The target was 7,8-dihydroneopterin aldolase.

Target sequence: MTATYTITLKNCAFFARHGVLDEEEFLGQRFFVDAELVVDQGTALAEDCIDDTVHYGIAFAEIERIVTGRRRYLIEALALEVAKTLCARFRQIRKAKVSIRKPNAPVPGILDYVEVTVEHVAE

Starting minibinder sequence: GRLLWVHEGEIETESGNEYSLAVEFLLDEDDDEEFHVSAIYDKATGELVVFPFADYYPIYQFVRAAEEEFDEEYREANQ

Structure prediction before any mutation:
């Protein structure tokens, strides 16, 4: 196994309409995404080569496209899709751990947010 | 382009919460004249509004009424 390093995209914010309630779909809400990417070191660090690393600008764009795309009922499904897509997009990623926070979750009670986390290991 | 409409108002819900809201509606530039809610924030602070489960429906109804009023005014101005 080669050495790895971690790239974290932290607290990415998007406005979207995920959720099962009609009110959620109509009103929308903000979702916050963390993506923790375990990346093969390869030659990128030793040779300071931008082409050999995971481009976090492109990774952010992939997350944005998915989260602001079609509505999902379950944010677990959304997080899994993001994780799988990132691993498929970048061959250097060994695994992706994706968290999604829903601060305005329709839960009877007092809490700051609901968070789901999924981890996908690249094949 | 895209057109931005901001609707401001106050609402008190049966749960006793008071909101001073700004609601943003966006219109497609070249397609149907449909607006979509793009933000809901506190009018004074500019921060996103988080509300409890009990307030979802009354806030939804408030925002929906604002959308219908704006849509009617927009259609009249463009006929």
């Amino acid at each position: 196994m080669t050495a790895t390093y971690t790239i974290t995209l932290k607290n990415c914010a998007f406005f979207a309409r995920h959720g099962v309630l009609d009110e959620e779909e109509f009103l929308g809400q903000r979702f916050f995404v963390d993506a923790e990417l375990v990346v093969d070191q390869g030659t990128a660090l030793a040779e300071d080569c931008i082409d050999d690393t995971v481009h976090y600008g492109i990774a952010f764009a992939e997350i944005e496209r998915i989260v602001t795309g079609r509505r999902r009922y379950l944010i677990e499904a959304l997080a899994l899709e993001v994780a799988k897509t990132l691993c498929a997009r970048f061959r250097q990623i060994r695994k992706a751990k994706v968290s999604i926070r829903k601060p305005n979750a329709p839960v009877p009670g007092i809490l700051d947010y609901v968070e789901v986390t999924v981890e996908h290991v690249a094949e | 382009g895209r057109l931005l409409w901001v609707h401001e108002g106050e609402i008190e819900t049966e749960s006793g919460n008071e909101y001073s809201l700004a609601v943003e509606f966006l219109l497609d530039e070249d397609d149907d004249e449909e607006f979509h809610v793009s933000a809901i924030y506190d009018k004074a602070t500019g921060e996103l509004v988080v509300f409890p489960f009990a307030d979802y429906y009354p806030i939804y109804q408030f925002v929906r009424a604002a959308e219908e009023e704006f849509d009617e005014e927009y259609r009249e101005a463009n006929q």

All structures and effects on binding described here were computed, not measured.

The first design made the substitution L48I in a binder loop, where leucine rested against the target's R30. The modelled interaction was essentially unchanged. Isoleucine kept that contact and also reached the target's F32 and P103, so touching more residues did not by itself bring a gain. The starting design remained the parent sequence.

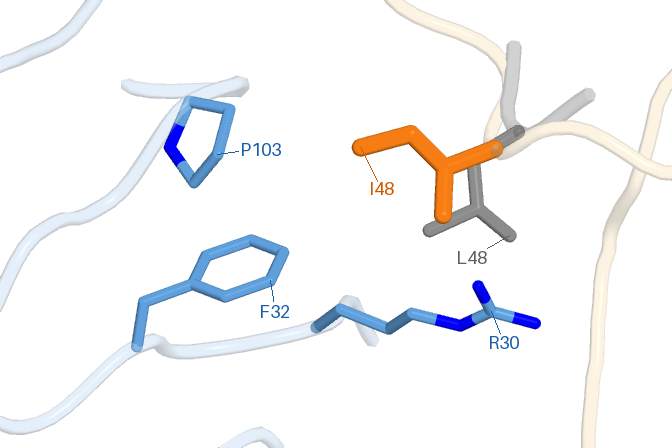
L48I beside target R30, F32 and P103, with the old side chain in gray, the new one in orange and target residues in blue. Only one of the repeated predictions is pictured each time, with dashes for its possible hydrogen bonds; only those that persist from model to model count as bonds in the text.

The next design combined L48D with I59A, Y60R and E67W in the binder's first helix. L48 had touched target R30 and Y60 had lain against target E23, F26 and L27, while I59 and E67 grazed target L27 and F26, respectively. The modelled interaction got weaker, and the binder could not be placed reliably. Lost hydrophobic packing was a plausible cause, though no single substitution could be blamed.

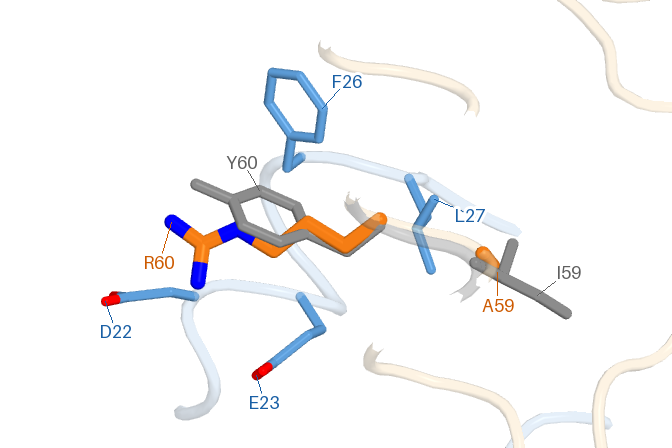
Y60R and I59A with target D22, E23, F26 and L27.

V37M altered the binder's third strand, where valine made a backbone hydrogen bond to target R17 and leaned on target L27. This weakened the modelled interaction. No dependable pose emerged, but a long, flexible methionine may have supported the strand less well than the compact, β-branched valine.

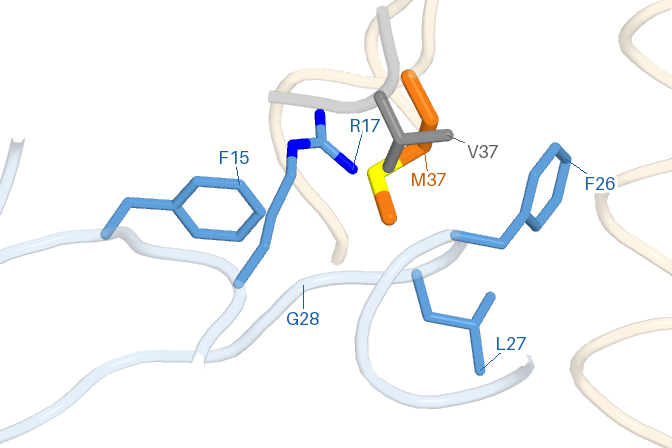
V37M among target F15, R17, F26 and L27.

F51S and Y56H together changed two binder residues that were hydrogen-bonded to target N104, F51 through its own backbone and Y56 to the target's backbone. Both also pressed against that asparagine, and Y56 reached target P106. The result was a weaker modelled interaction with an uncertain pose. Smaller, more polar side chains probably covered this target loop less well.

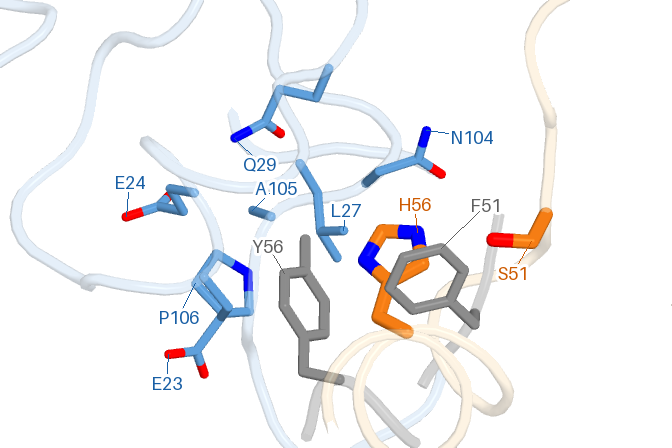
Y56H and F51S near target E23, L27, N104 and P106.

V37N put a polar amide in place of the valine that met target R17 and L27. The modelled interaction became weaker, leaving no trustworthy arrangement to inspect. Asparagine is close to valine in size, but it is less hydrophobic and less suited to strands, and either property could have mattered.

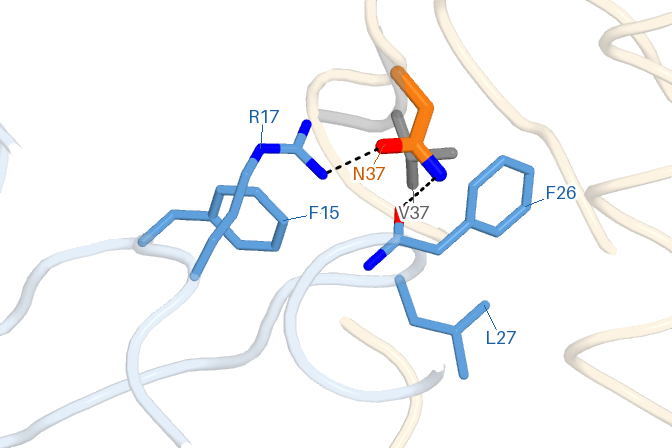
V37N with target F15, R17, F26 and L27.

Y56F removed the hydroxyl from the binder tyrosine that touched target N104 and P106 and hydrogen-bonded to the N104 backbone. The modelled interaction became much stronger. Although the hydrogen bond was gone, the ring now nestled among target L21, E23, N104, A105 and P106. Elsewhere, binder V37 gained contact with target F26, and binder V50 lost contact with target N104. A buried hydroxyl must repay the cost of leaving water, and this site apparently suited a plain nonpolar ring better. This design became the parent sequence.

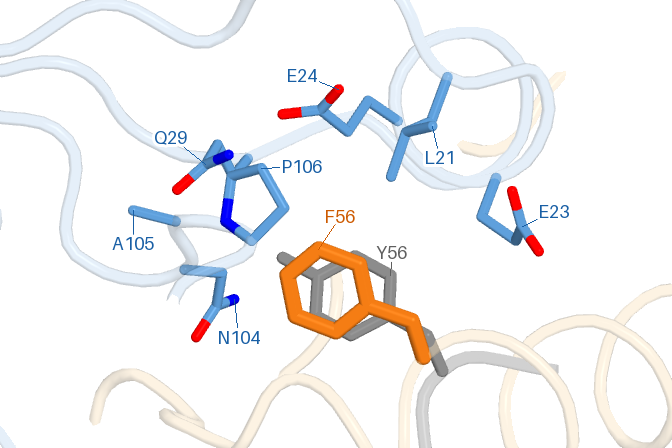
Y56F surrounded by target L21, E23, N104, A105 and P106.

On that background, V37A shortened the valine that bonded to target R17 through the backbone and now touched target F26 and L27. A far weaker modelled interaction followed, without a reliable pose. Alanine can form the same backbone bond, so the loss likely reflected the side chain's role in packing or in keeping the strand extended.

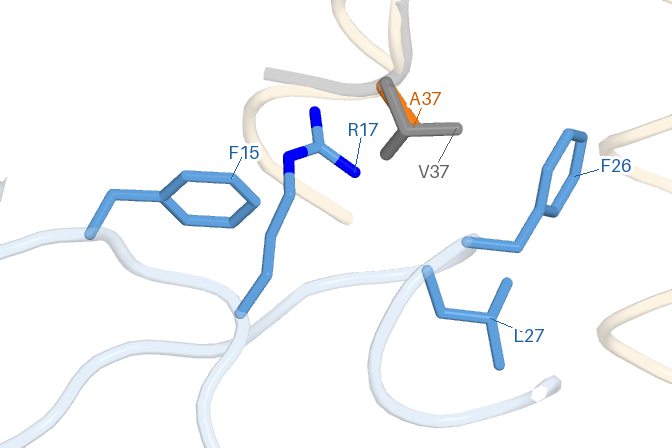
V37A alongside target F15, R17, F26 and L27.

Another design carried A39Y, P52D, F53H and Y60D. In the parent sequence, A39 and P52 only brushed target F15 and G109, respectively. F53 lay against target L21, P106, V107 and P108, and Y60 against target E23, F26 and L27. The modelled interaction weakened sharply, and the binder's position was unresolved. Placing polar or charged groups on two largely nonpolar patches may have been responsible.

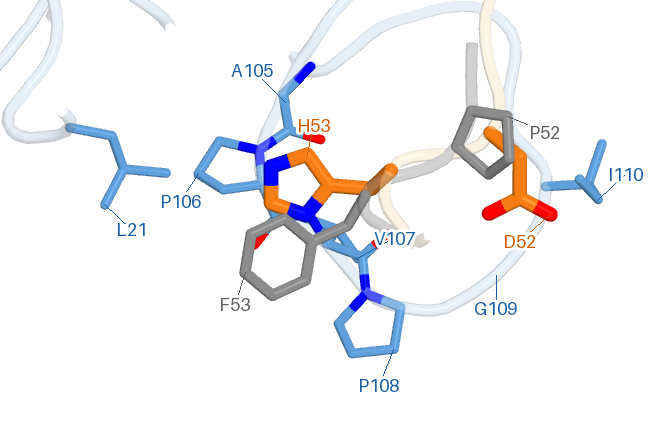
F53H and P52D laid onto the parent's pose, near target L21, P106, V107, P108 and G109.

A39K and F53Q replaced the alanine at the edge of target F15 and the phenylalanine covering target L21 and P106 to P108. The pair made the modelled interaction much weaker. No convincing complex was predicted. Glutamine would lack the flat face that aromatic rings offer to prolines, although the added lysine could also have contributed.

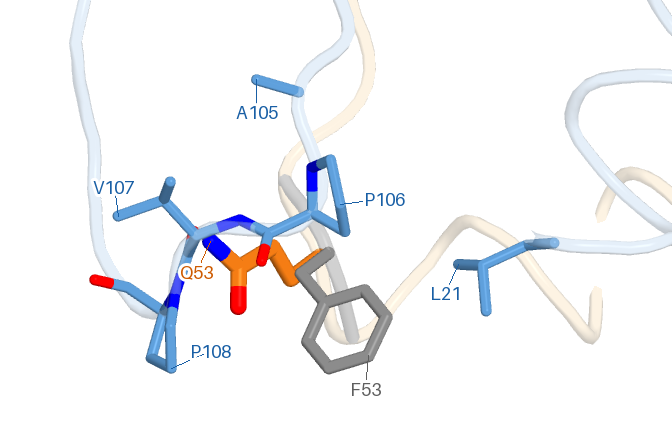
F53Q laid onto the parent's pose, with target L21, P106, V107 and P108.

V63S changed a valine on the binder's first helix that sat against target F26 and L27. The modelled interaction was far weaker than the parent's. Serine made only glancing contact with those residues. Because this substitution came alone, it was good evidence that the target's hydrophobic pair needed a nonpolar partner large enough to reach it.

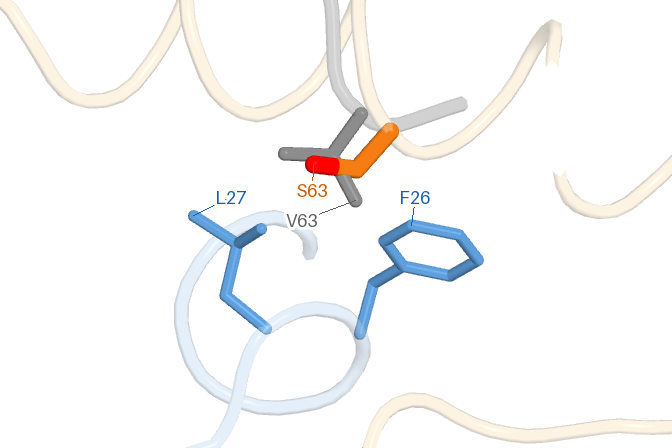
V63S opposite target F26 and L27.

T45S, V50F, F53E and F56Y were then made together. T45 had no lasting target contact, V50 touched target P103, and F53 and F56 shared target L21 and the loop around P106. This combination greatly weakened the modelled interaction and gave no clear pose. It restored the less favorable tyrosine and put a charge beside a nonpolar loop, both plausible costs that could not be separated from the other changes.

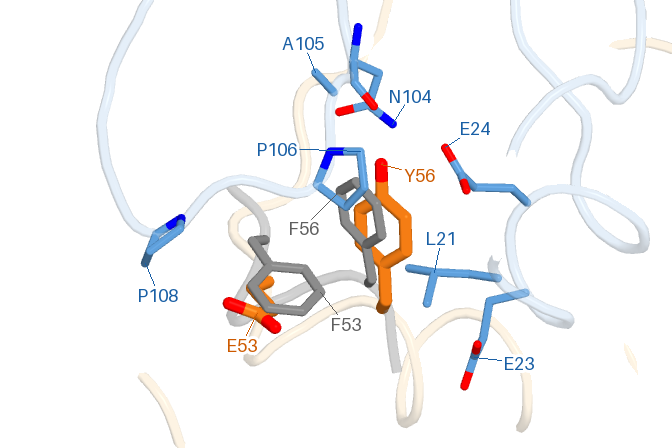
F56Y and F53E near target L21, E23, N104, P106 and P108.

V37L added one carbon to the binder residue beside target R17, F26 and L27. The modelled interaction got much weaker, and the binder's placement was uncertain. Hydrophobicity alone was evidently insufficient here. Like methionine, asparagine and alanine, leucine lacks a branch at the β-carbon, which suggested that valine's particular shape mattered.

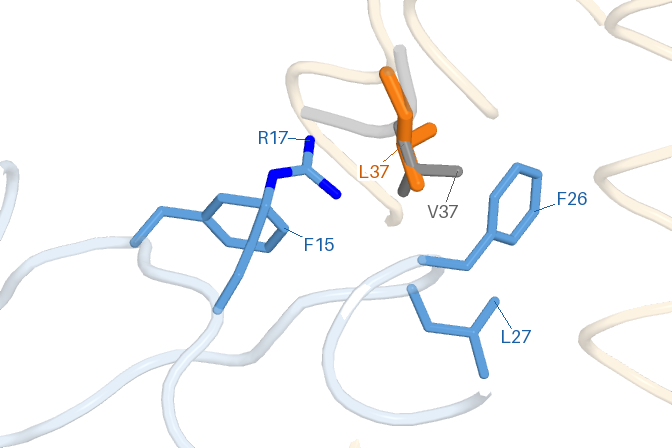
V37L next to target F15, R17, F26 and L27.

The following design brought together A39L, L48W, F56Y and V63E. A39 had skimmed target F15, and L48 in this parent touched target R30, F32 and P103. F56 occupied the site between target L21 and P106, while V63 met target F26 and L27. A much weaker modelled interaction resulted, with no credible pose. The earlier single substitutions cast suspicion on the tyrosine at 56 and the polar group at 63, without clearing the other two.

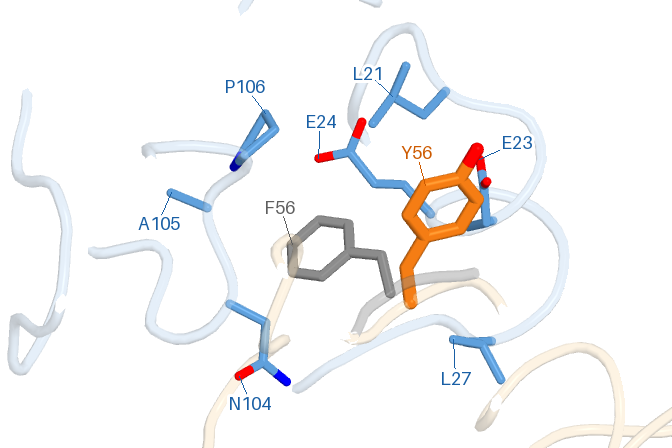
F56Y laid onto the parent's pose, among target L21, E23, N104, A105 and P106.

L48V, F51W, F56W and V63I kept each residue within its chemical class. L48, F56 and V63 had the contacts just described, and F51 touched target L27 and N104, with a backbone hydrogen bond to the latter. The modelled interaction came out far weaker. V48 retained only target R30, W51 lost the hydrogen bond and scarcely reached its partners, and binder I59 came away from target L27. I63 kept valine's contacts. W56 spread onto target E24, L27 and Q29 and bonded to the N104 backbone, but left L21 and A105. The bulky tryptophans may have wedged the surfaces out of register.

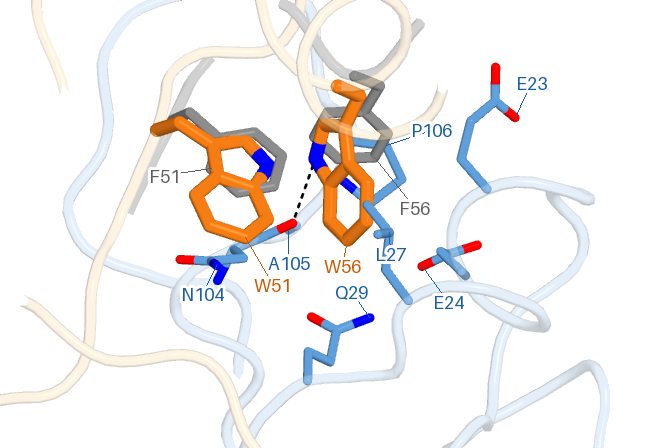
F56W and F51W with target E23, E24, L27, Q29, N104 and P106.

H36E and F51I changed a strand histidine that lightly touched target R17 and the loop phenylalanine beside target L27 and N104. Together they strengthened the modelled interaction. E36 formed a salt bridge with target R17, and I51 kept both the packing and the backbone hydrogen bond at target N104, though it no longer rested on L27. Binder V49 lost its own backbone bond to target N104. The new charge pair was a likely contributor, but neither substitution was tested alone. Both were carried into the new parent sequence.

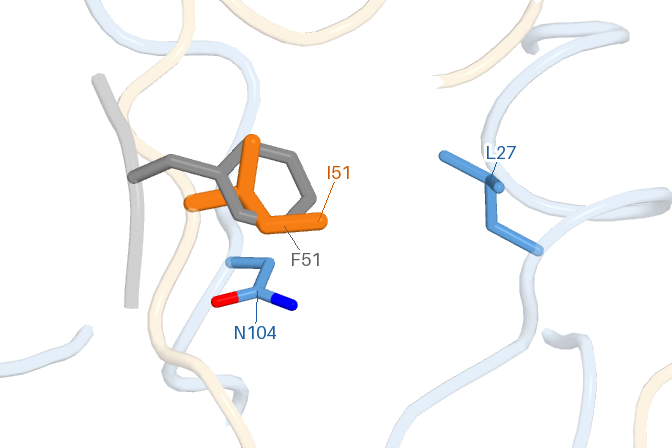
F51I beside target L27 and N104.

V37S and S38F altered neighbors on the third strand, where V37 engaged target R17, F26 and L27, and S38 just reached target F15 and R17. The modelled interaction was greatly weakened, and no pose could be trusted. The result fitted the earlier losses on replacing this valine, although crowding by the new phenylalanine was also possible.

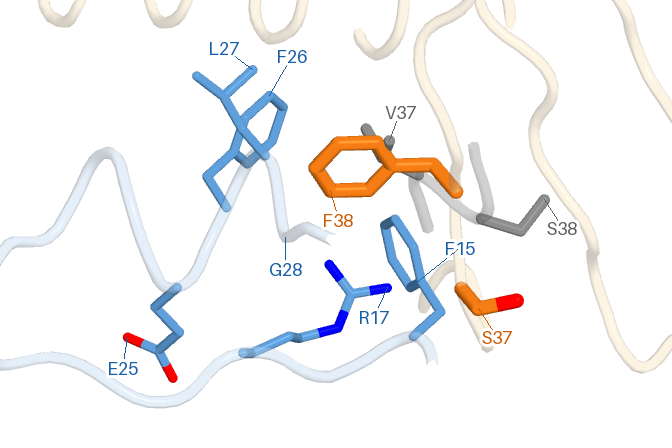
V37S and S38F laid onto the parent's pose, near target F15, R17, F26 and L27.

A39L, on its own, enlarged the binder alanine that grazed target F15. It made the modelled interaction weaker. Leucine still touched that ring only faintly, so the contacts did not explain the loss. The position may simply have had little room for a larger side chain.

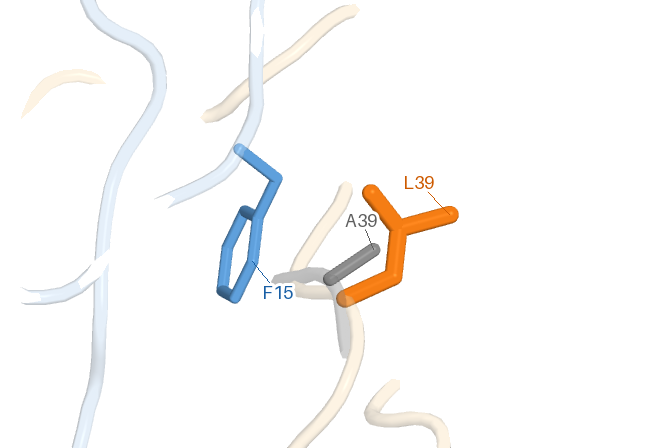
A39L next to target F15.

A39G, L48Y, Y57R and R64K were introduced as a group. A39 and Y57 had made marginal contact with target F15 and E23, respectively, while L48 rested on target R30 and R64 on target F26. The modelled interaction grew stronger. R57 formed a salt bridge with target E23, and Y48 spanned target F15 and R30. G39 remained marginal, and K64 stayed on target F26, now joined by binder E67. Charge pairing and broader aromatic packing were reasonable explanations, but the credit belonged to the whole set, which passed into the parent sequence.

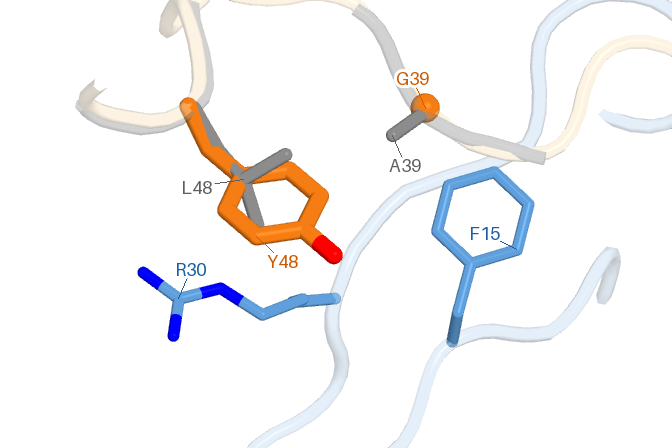
L48Y and A39G with target F15 and R30.

E33D and A54V changed a loop residue and a helix residue of the binder, neither in consistent contact with the target. The modelled interaction stayed about the same. The new side chains did not engage the target either, which probably explained the indifference, and the parent sequence was kept.

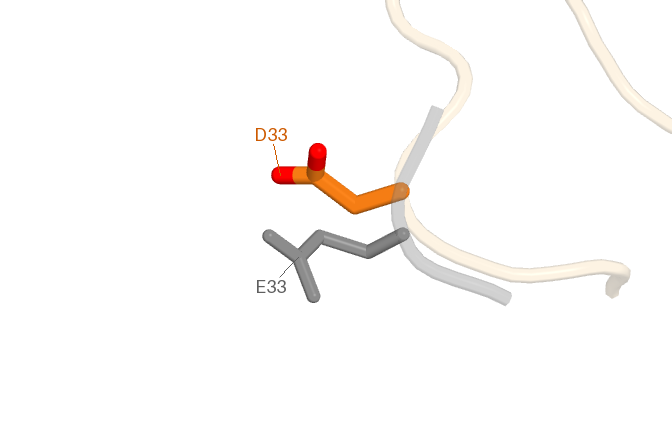
E33D, with no target residue close enough to be drawn.

The best design overall therefore carried H36E, A39G, L48Y, F51I, Y56F, Y57R and R64K. Its modelled interaction was far stronger than that of the starting minibinder, and its interface was predicted with confidence.

Final sequence: GRLLWVHEGEIETESGNEYSLAVEFLLDEDDDEEFEVSGIYDKATGEYVVIPFADFRPIYQFVKAAEEEFDEEYREANQ

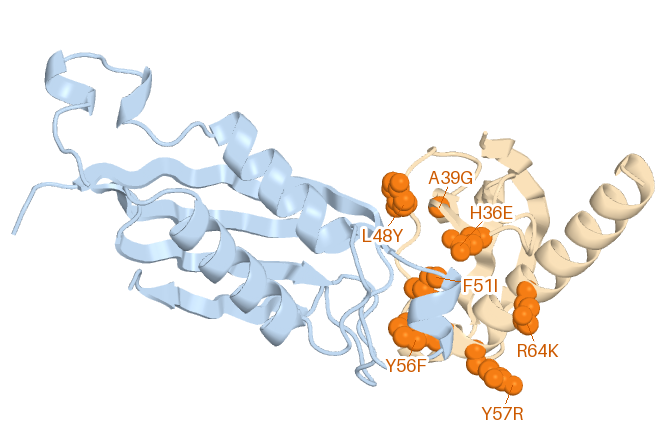
The final complex, with the target in pale blue, the binder in pale orange and side chains that differ from the start as orange spheres.

Taken together, the predictions favored a binder that covered two largely nonpolar parts of the target. At the target loop from P103 to P108, they favored phenylalanine at binder positions 53 and 56, supported by V50 and a backbone hydrogen bond from I51. The plain ring at 56 had the clearest evidence behind it. At the target's helical F26 and L27, they favored valine at binder positions 37 and 63, with I40, I59 and Y60 completing the patch and the V37 backbone bonded to target R17.

Around that core, the preferred designs had an acid at 36 facing target R17, a base at 57 facing target E23, tyrosine at 48 and a very small residue at 39, although these gains all came in combinations. The predictions argued against every replacement tried for V37, serine at 63, leucine at 39 and tyrosine at 56. Less directly, they also disfavored polar residues at 53 and 60 and tryptophans at 51 and 56.